Redesigning a nanobody against a Bacillota endodeoxyribonuclease

The target was an endodeoxyribonuclease from Bacillota, or possibly one domain of it: MKITIPGTLPTMNEIIDVCKKHWAKYYDMKTINTYVVKFAAKNLPHMKRINLTIHWYCKDKRQDKDNIMAGTKFILDGLKEAGVIENDGWKQIGDINNRFYVDKENPRIEVEVEEIA

The binder began as this nanobody: QVQLVESGGGLVQAGGSLRLSCAASRYLSGNYVMAWFRRAPGKEREFVAAIFWTRDITYYADSVKGRFTISRDHAKNTVSLQMNSLRPEDTAVYYCAIIKNFGFLVLDEYYDYWGQGTRVTVSA

Computed backbone of the complex, before any changes:
């Protein structure tokens, strides 16, 4: 099953910057980005255990891949908040696979969610 | 460059309704988000509501959920805020704004373009 998150999620550097400059606003940033993922996942069923494949369609190649992958935090939190998974621990999360692409005209994140035994 | 012009402000009794509108000077494309902020006298500007320009995704501040509805009209290049069940604490100057990166929707310093504001006064 697949969901599409429009645009981009905060990078590690952006998360750190918000924490340093606006520590009280970190919760707002987390809430908003979690909500956007939750909304994208609203029609997914509950699954006991899942594998994820995250397709990162980036505007360009300027951000390092590990910096981009910090957005996985909001993806997992959003799936939990949507009721797709009960938690985001080892019992619920199998493999997390990452693929990277450039799409200057339509940056987005496509998340494949596969239930596993 | 984008110019934003708000309209629809005014005086209304508590419990009443107003509809704000914001017109953009040119067509918006891509992953832009349009938002409303407000500033009450003596207070800092605060986030109210946001809508993605190309997606049907909305986000509301807790203080307005269930009372305010944000919407967009691609043909008119506008975003609107329907404000119902108004309270005296909703009294503020309301600003329309545009941001590219939705991760920072509540942080006014990250917004790229701002309107001049429209005044809403809610009397008891």
């Amino acid at each position: 099953m697949k969901i599409t998150i429009p645009g981009t999620l905060p990078t590690m550097n952006e998360i750190i910057d918000v924490c340093k400059k606006h520590w009280a606003k970190y919760y707002d940033m987390k809430t908003i980005n979690t909500y956007v993922v939750k909304f994208a996942a609203k029609n997914l069923p509950h699954m006991k255990r899942i594998n994820l494949t995250i397709h990162w369609y980036c505007k360009d190649k300027r951000q390092d891949k590990d910096n981009i992958m910090a957005g996985t935090k909001f993806i997992l939190d959003g799936l939990k908040e949507a009721g797709v998974i009960e938690n985001d621990g080892w019992k619920q999360i199998g493999d997390i696979n990452n693929r990277f692409y450039v799409d200057k005209e339509n940056p987005r994140i496509e998340v494949e969610v596969e239930e596993i035994a | 460059q984008v110019q934003l012009v708000e309209s629809g402000g005014g005086l209304v009794q508590a419990g009443g309704s107003l509809r704000l509108s914001c017109a953009a000077s040119r067509y918006l494309s891509g992953n832009y988000v349009m938002a409303w902020f407000r500033r009450a006298p003596g207070k800092e500007r605060e986030f109210v509501a946001a809508i993605f320009w190309t997606r049907d995704i909305t986000y509301y501040a807790d203080s307005v959920k269930g009372r305010f509805t944000i919407s967009r009209d691609h043909a008119k290049n506008t975003v609107s805020l329907q404000m119902n069940s108004l309270r005296p604490e909703d009294t503020a100057v309301y600003y329309c704004a545009i941001i590219k990166n939705f991760g920072f929707l509540v942080l006014d310093e990250y917004y790229d373009y701002w309107g001049q504001g429209t005044r809403v006064t809610v009397s008891a």

Residues are numbered sequentially along each chain, not by an antibody scheme. Every structure and outcome here was predicted by a model, and none was tested in an experiment.

The site combined a helical surface with a neighbouring stretch running from Pro6 to Leu9 of the target. The nanobody's CDR3 spanned both, placing Phe102 against that stretch and Phe104 and Leu107 around the target's Val18. CDR2 rested on target residues Pro6, Ile32, Tyr35 and Phe39, while CDR1 reached Gly7 and Pro107. Each candidate carried one replacement in the nanobody and was compared with the best design so far, which we will call the template.

The first candidate, Phe104Tyr in CDR3, underperformed the starting template in silico. Phenylalanine had lain against the target's Glu14 and Val18, whereas the tyrosine version could not be placed reliably. The added hydroxyl may have been unwelcome there, but without a dependable structure that remained a guess.

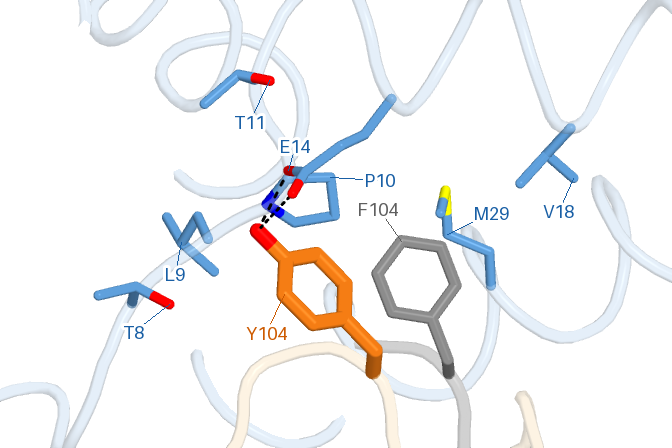
Phe104Tyr, with the old side chain in gray, the new one in orange, and target residues including Glu14 and Val18 in blue. In every panel, a dashed line is a polar contact in that particular model; the text counts only contacts that most of the models share.

Leu107Ile, also in CDR3, outperformed the template by a wide margin in silico and took its place. Leucine had touched the target's Val18 and Lys25, and isoleucine kept both while adding His22. Elsewhere, binder Ile57 reached target Tyr35, Phe104 reached Met29, and Tyr59 formed a hydrogen bond to Asp28, although Phe52 left Pro6. Moving the side chain's branch closer to the backbone may have seated the whole loop better.

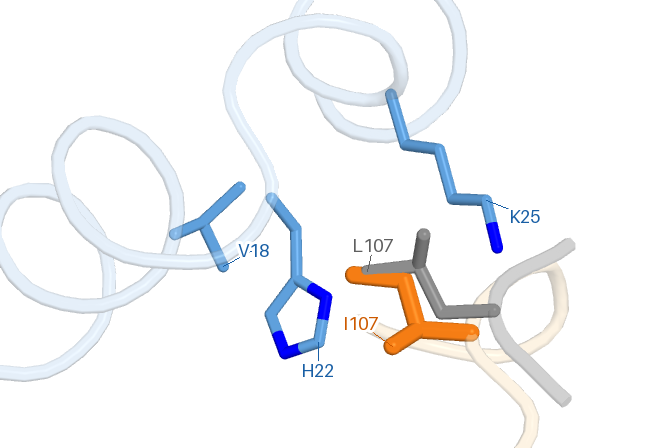
Leu107Ile with target residues Val18, His22 and Lys25.

In CDR2, Tyr59Val underperformed heavily in silico. Tyrosine had offered both a hydrogen bond to the target's Asp28 and packing against Ile32. Valine kept only the packing, and nearby binder Ile57 lost the target's Tyr35. Despite gains elsewhere, a small side chain seemed a poor substitute for a ring on this helix.

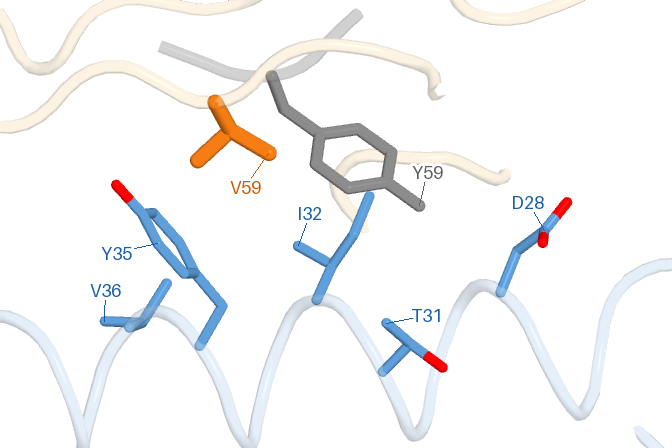
Tyr59Val with target residues including Asp28, Ile32 and Tyr35.

Phe104Tyr then returned, now alongside Ile107, and this candidate also underperformed in silico. Tyrosine retained the target's Glu14, Val18 and Met29 but lost Pro10. Binder Asn101 gained a hydrogen bond to Glu14, yet Phe102 came away from target Thr8, Leu9 and Val36. Making room for the hydroxyl apparently disturbed the neighbouring part of CDR3.

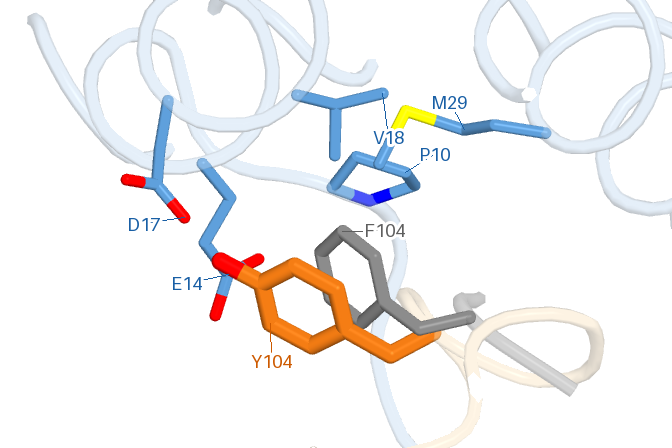
Phe104Tyr with target residues including Pro10, Glu14, Val18 and Met29.

With Tyr59Lys, the candidate greatly underperformed the template in silico. Lysine could in principle have paired with the target's Asp28, the partner of the tyrosine hydroxyl, but no trustworthy arrangement emerged. A flexible, charged chain may have been unable to replace the ring against target Ile32.

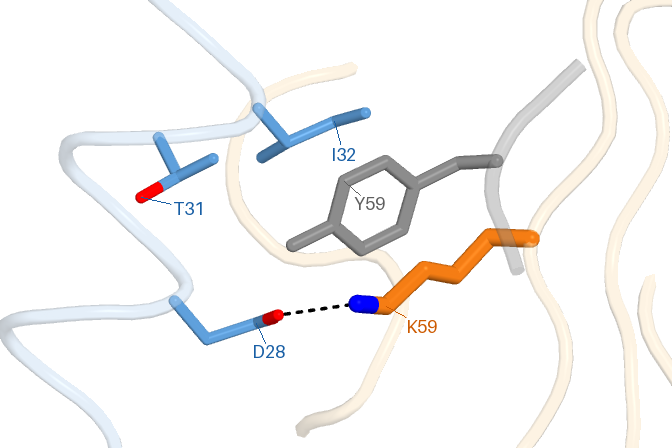
Tyr59Lys with target residues Asp28, Thr31 and Ile32.

Back in CDR3, Phe102Thr outperformed the template in silico and was carried forward. Phenylalanine had covered the target's Gly7, Thr8, Leu9 and Val36. Threonine stayed against Gly7 and formed hydrogen bonds with Thr8 that involved the backbone of each residue. Binder Asn31 also bonded to target Asn106, Phe52 regained Pro6, and Ile57 reached Val36, while Tyr59 gave up its bond to Asp28. This target loop appeared better served by a compact polar partner than by a bulky ring.

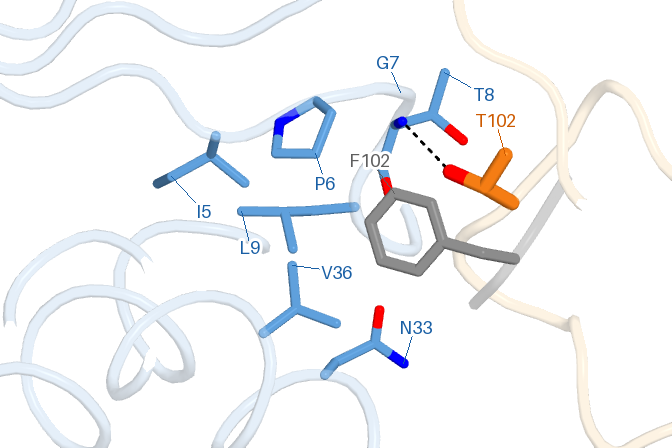
Phe102Thr with target residues including Gly7, Thr8, Leu9 and Val36.

Next door, Gly103Ala outperformed that new template in silico and was also kept. Glycine had used its backbone to hydrogen-bond with the target's Thr8 and Asn33. Alanine held on to both partners, though without the backbone-to-backbone bond to Thr8, and added packing against Leu9 and Pro10. Its methyl group probably filled a small nonpolar gap, and it may also have stiffened the loop.

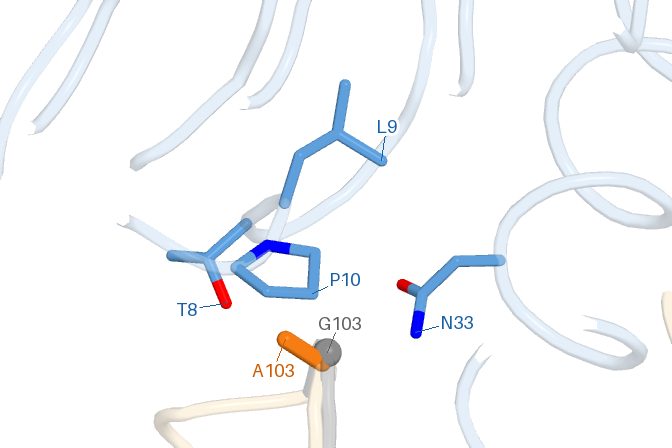
Gly103Ala with target residues Thr8, Leu9, Pro10 and Asn33.

Farther along CDR3, the Tyr110Asn candidate underperformed in silico. Tyrosine had only grazed the target's Val18 and His22, and asparagine found no lasting contact. Binder Ile57 also lost target Val36, and Phe104 lost Pro10, suggesting that the ring helped to position the nanobody in ways its light contacts did not show.

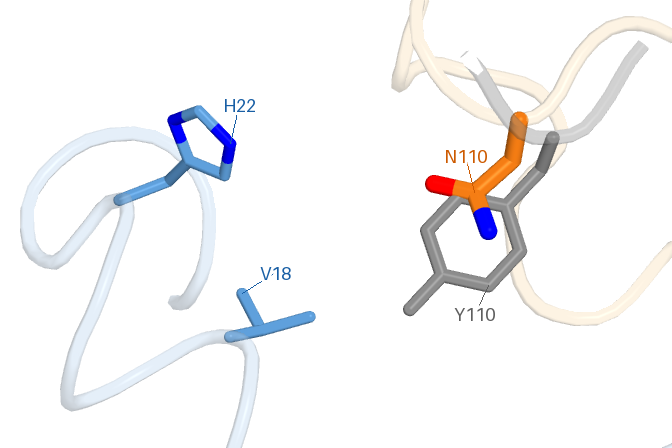
Tyr110Asn with target residues Val18 and His22.

Thr102Ser underperformed the template sharply in silico. Serine keeps the hydroxyl and lacks only a methyl group, yet it merely brushed the target where threonine had hydrogen-bonded to Thr8. Binder Ala103 lost its own bond to Thr8, Arg55 its bond to the backbone of target Thr4, and Asn31 its contact with Pro6. Threonine's branch may have held the hydroxyl and backbone in a suitable bonding geometry.

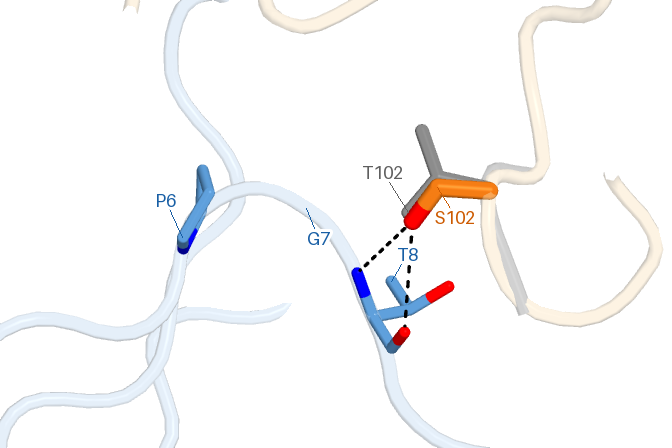
Thr102Ser with target residues Pro6, Gly7 and Thr8.

The CDR3 replacement Val106Gly roughly matched the template in silico and was not adopted. Valine had leaned on the target's Asp28, while glycine just skimmed Ile32. Binder Glu109 gained a salt bridge to target Lys25, and Tyr59 reached Tyr35. These gains may have offset the loss of Thr102's backbone bond to target Thr8 and of some packing by binder Ile57 and Phe104.

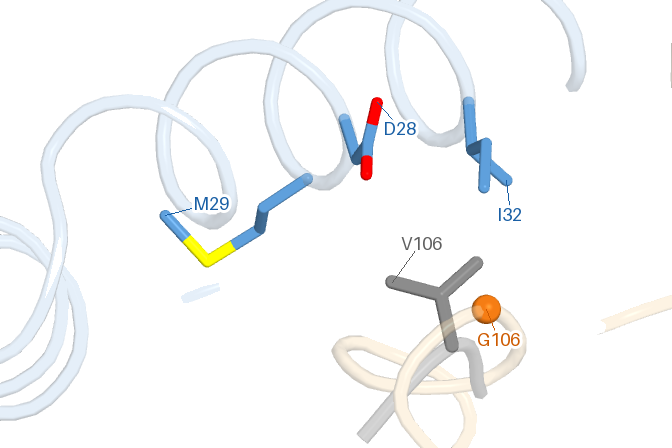
Val106Gly with target residues Asp28, Met29 and Ile32.

The candidate carrying Phe104Arg underperformed by a large margin in silico. Phenylalanine had sat among the target's Pro10, Glu14, Val18 and Met29, and the arginine version gave no reliable placement. Although Glu14 offered an opposite charge, the rest of this patch was nonpolar and probably ill suited to arginine.

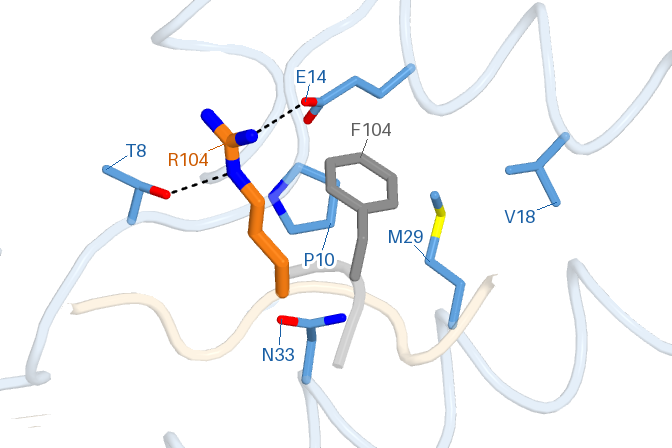
Phe104Arg with target residues including Pro10, Glu14, Val18 and Met29.

Thr102Phe, which restored the original residue, strongly underperformed in silico. The ring settled on the target's Pro6 and Val36, giving up threonine's contact with Gly7 and its hydrogen bonds with Thr8. In CDR1, Ser29 and Asn31 lost their bonds to target Glu105 and Asn106. Binder Tyr59 recovered its bond to Asp28, but that evidently did not compensate.

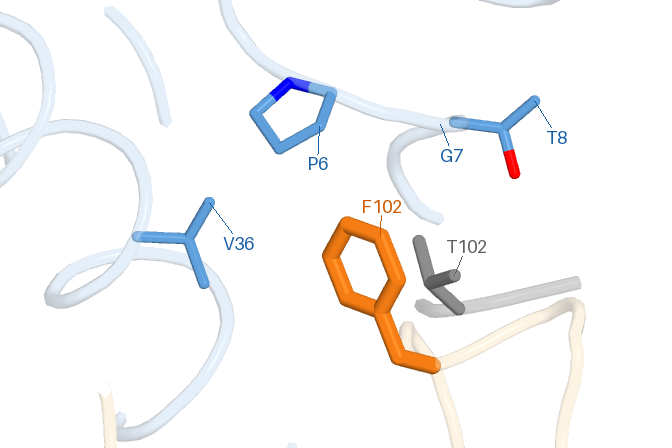
Thr102Phe with target residues Pro6, Gly7, Thr8 and Val36.

At the same position, Thr102Val underperformed the template in silico. Valine has nearly the shape of threonine, with a methyl in place of the hydroxyl, but it made only glancing contact with the target's Thr8 and Ile32. The hydrogen bonds with Thr8 disappeared, as did the same CDR1 bonds, and binder Glu109 came close to the like-charged target Asp17. Taken with the serine result, this suggested that both the branch and the hydroxyl mattered.

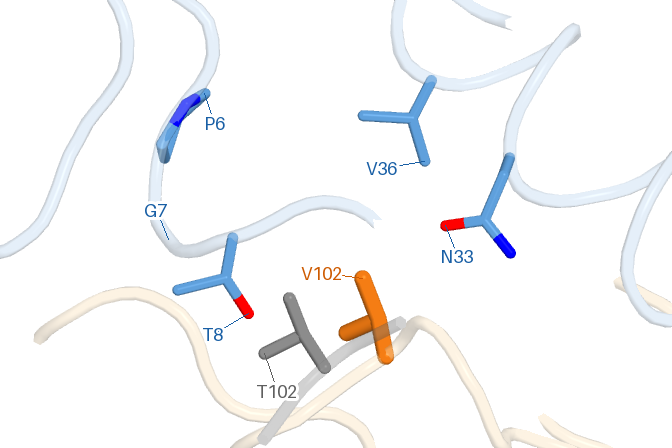
Thr102Val with target residues including Gly7, Thr8 and Asn33.

Tyr110Leu gave a candidate that underperformed in silico. The tyrosine's faint touch on target Val18 and His22 gave way to no stable contact, and neighbouring binder Glu109 lost its hydrogen bond to His22. Neither a polar nor an aliphatic side chain had stood in for tyrosine, though the contacts did not fully explain why.

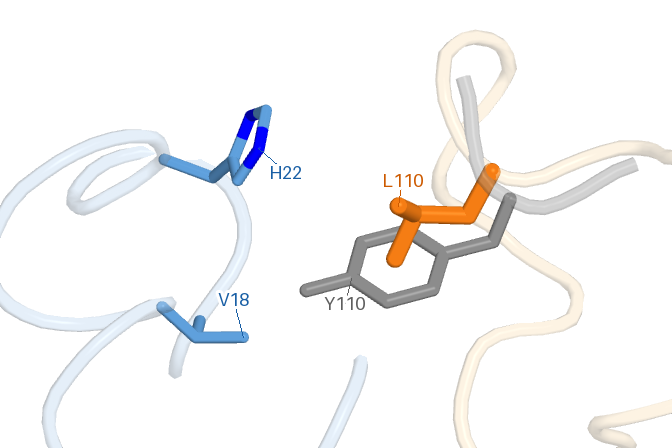
Tyr110Leu with target residues Val18 and His22.

In CDR2 again, Tyr59Arg severely underperformed in silico. Tyrosine had rested on the target's Ile32, whereas the arginine candidate could not be positioned with confidence. As with lysine, a long cationic chain seemed a poor match for this surface.

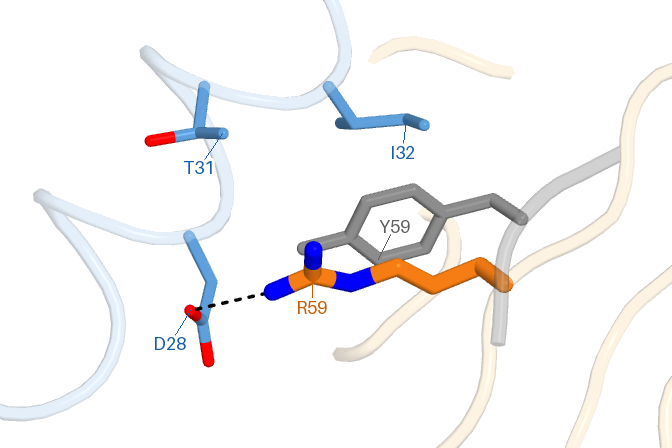
Tyr59Arg with target residues Asp28, Thr31 and Ile32.

The Tyr59Trp candidate outperformed the template in silico and replaced it. Where tyrosine had packed only against the target's Ile32, tryptophan spread across Thr31, Ile32 and Tyr35. A broad aromatic face covering adjacent turns of the helix would explain this result, along with the poor showing of valine, lysine and arginine.

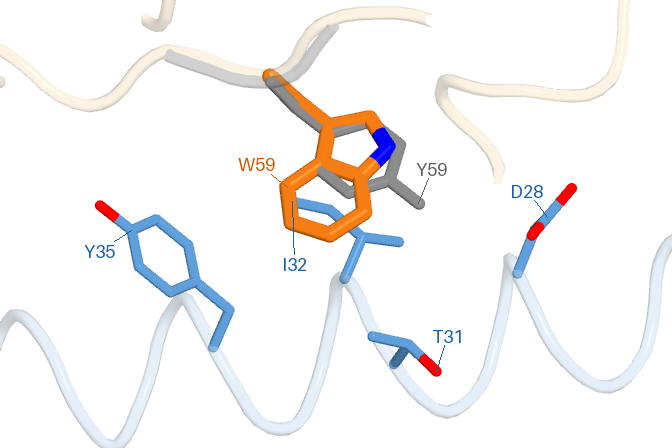
Tyr59Trp with target residues Asp28, Thr31, Ile32 and Tyr35.

That candidate was the best overall. It combined Tyr59Trp, Phe102Thr, Gly103Ala and Leu107Ile, had a confidently predicted interface, and far outperformed the starting nanobody in silico.

Its sequence was: QVQLVESGGGLVQAGGSLRLSCAASRYLSGNYVMAWFRRAPGKEREFVAAIFWTRDITWYADSVKGRFTISRDHAKNTVSLQMNSLRPEDTAVYYCAIIKNTAFLVIDEYYDYWGQGTRVTVSA

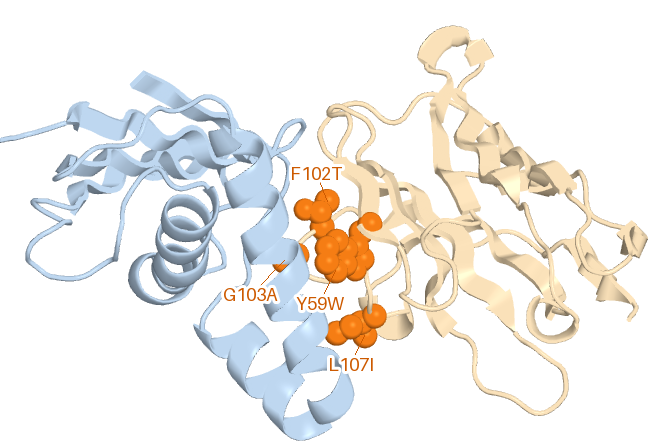
The whole final complex, with the target in pale blue, the binder in pale orange and the side chains that differ from the start as orange spheres.

So what did this target want from a binder? Along the target loop from Gly7 to Pro10, the predictions favored small residues able to come close and hydrogen-bond: threonine at binder position 102, with both its branch and its hydroxyl, and alanine at 103, with a methyl for Leu9 and Pro10. On the helical surface they favored well-fitted hydrophobic side chains: tryptophan at 59 over the target's Thr31, Ile32 and Tyr35, phenylalanine at 104 against Val18 and Met29, and isoleucine at 107 among Val18, His22 and Lys25.

Around that core, the final model had binder Phe52, Arg55 and Ile57 gathered on the target's Pro6, CDR1 bonding to the loop from Glu105 to Pro107, and binder Glu109 and Tyr110 bonding to His22 and Asp17, respectively. Position 106 tolerated the loss of its side chain. The predictions argued against a small or positively charged residue at 59, a hydroxyl or positive charge at 104, serine, valine or phenylalanine at 102, and trading away the ring at 110, however lightly it seemed to touch.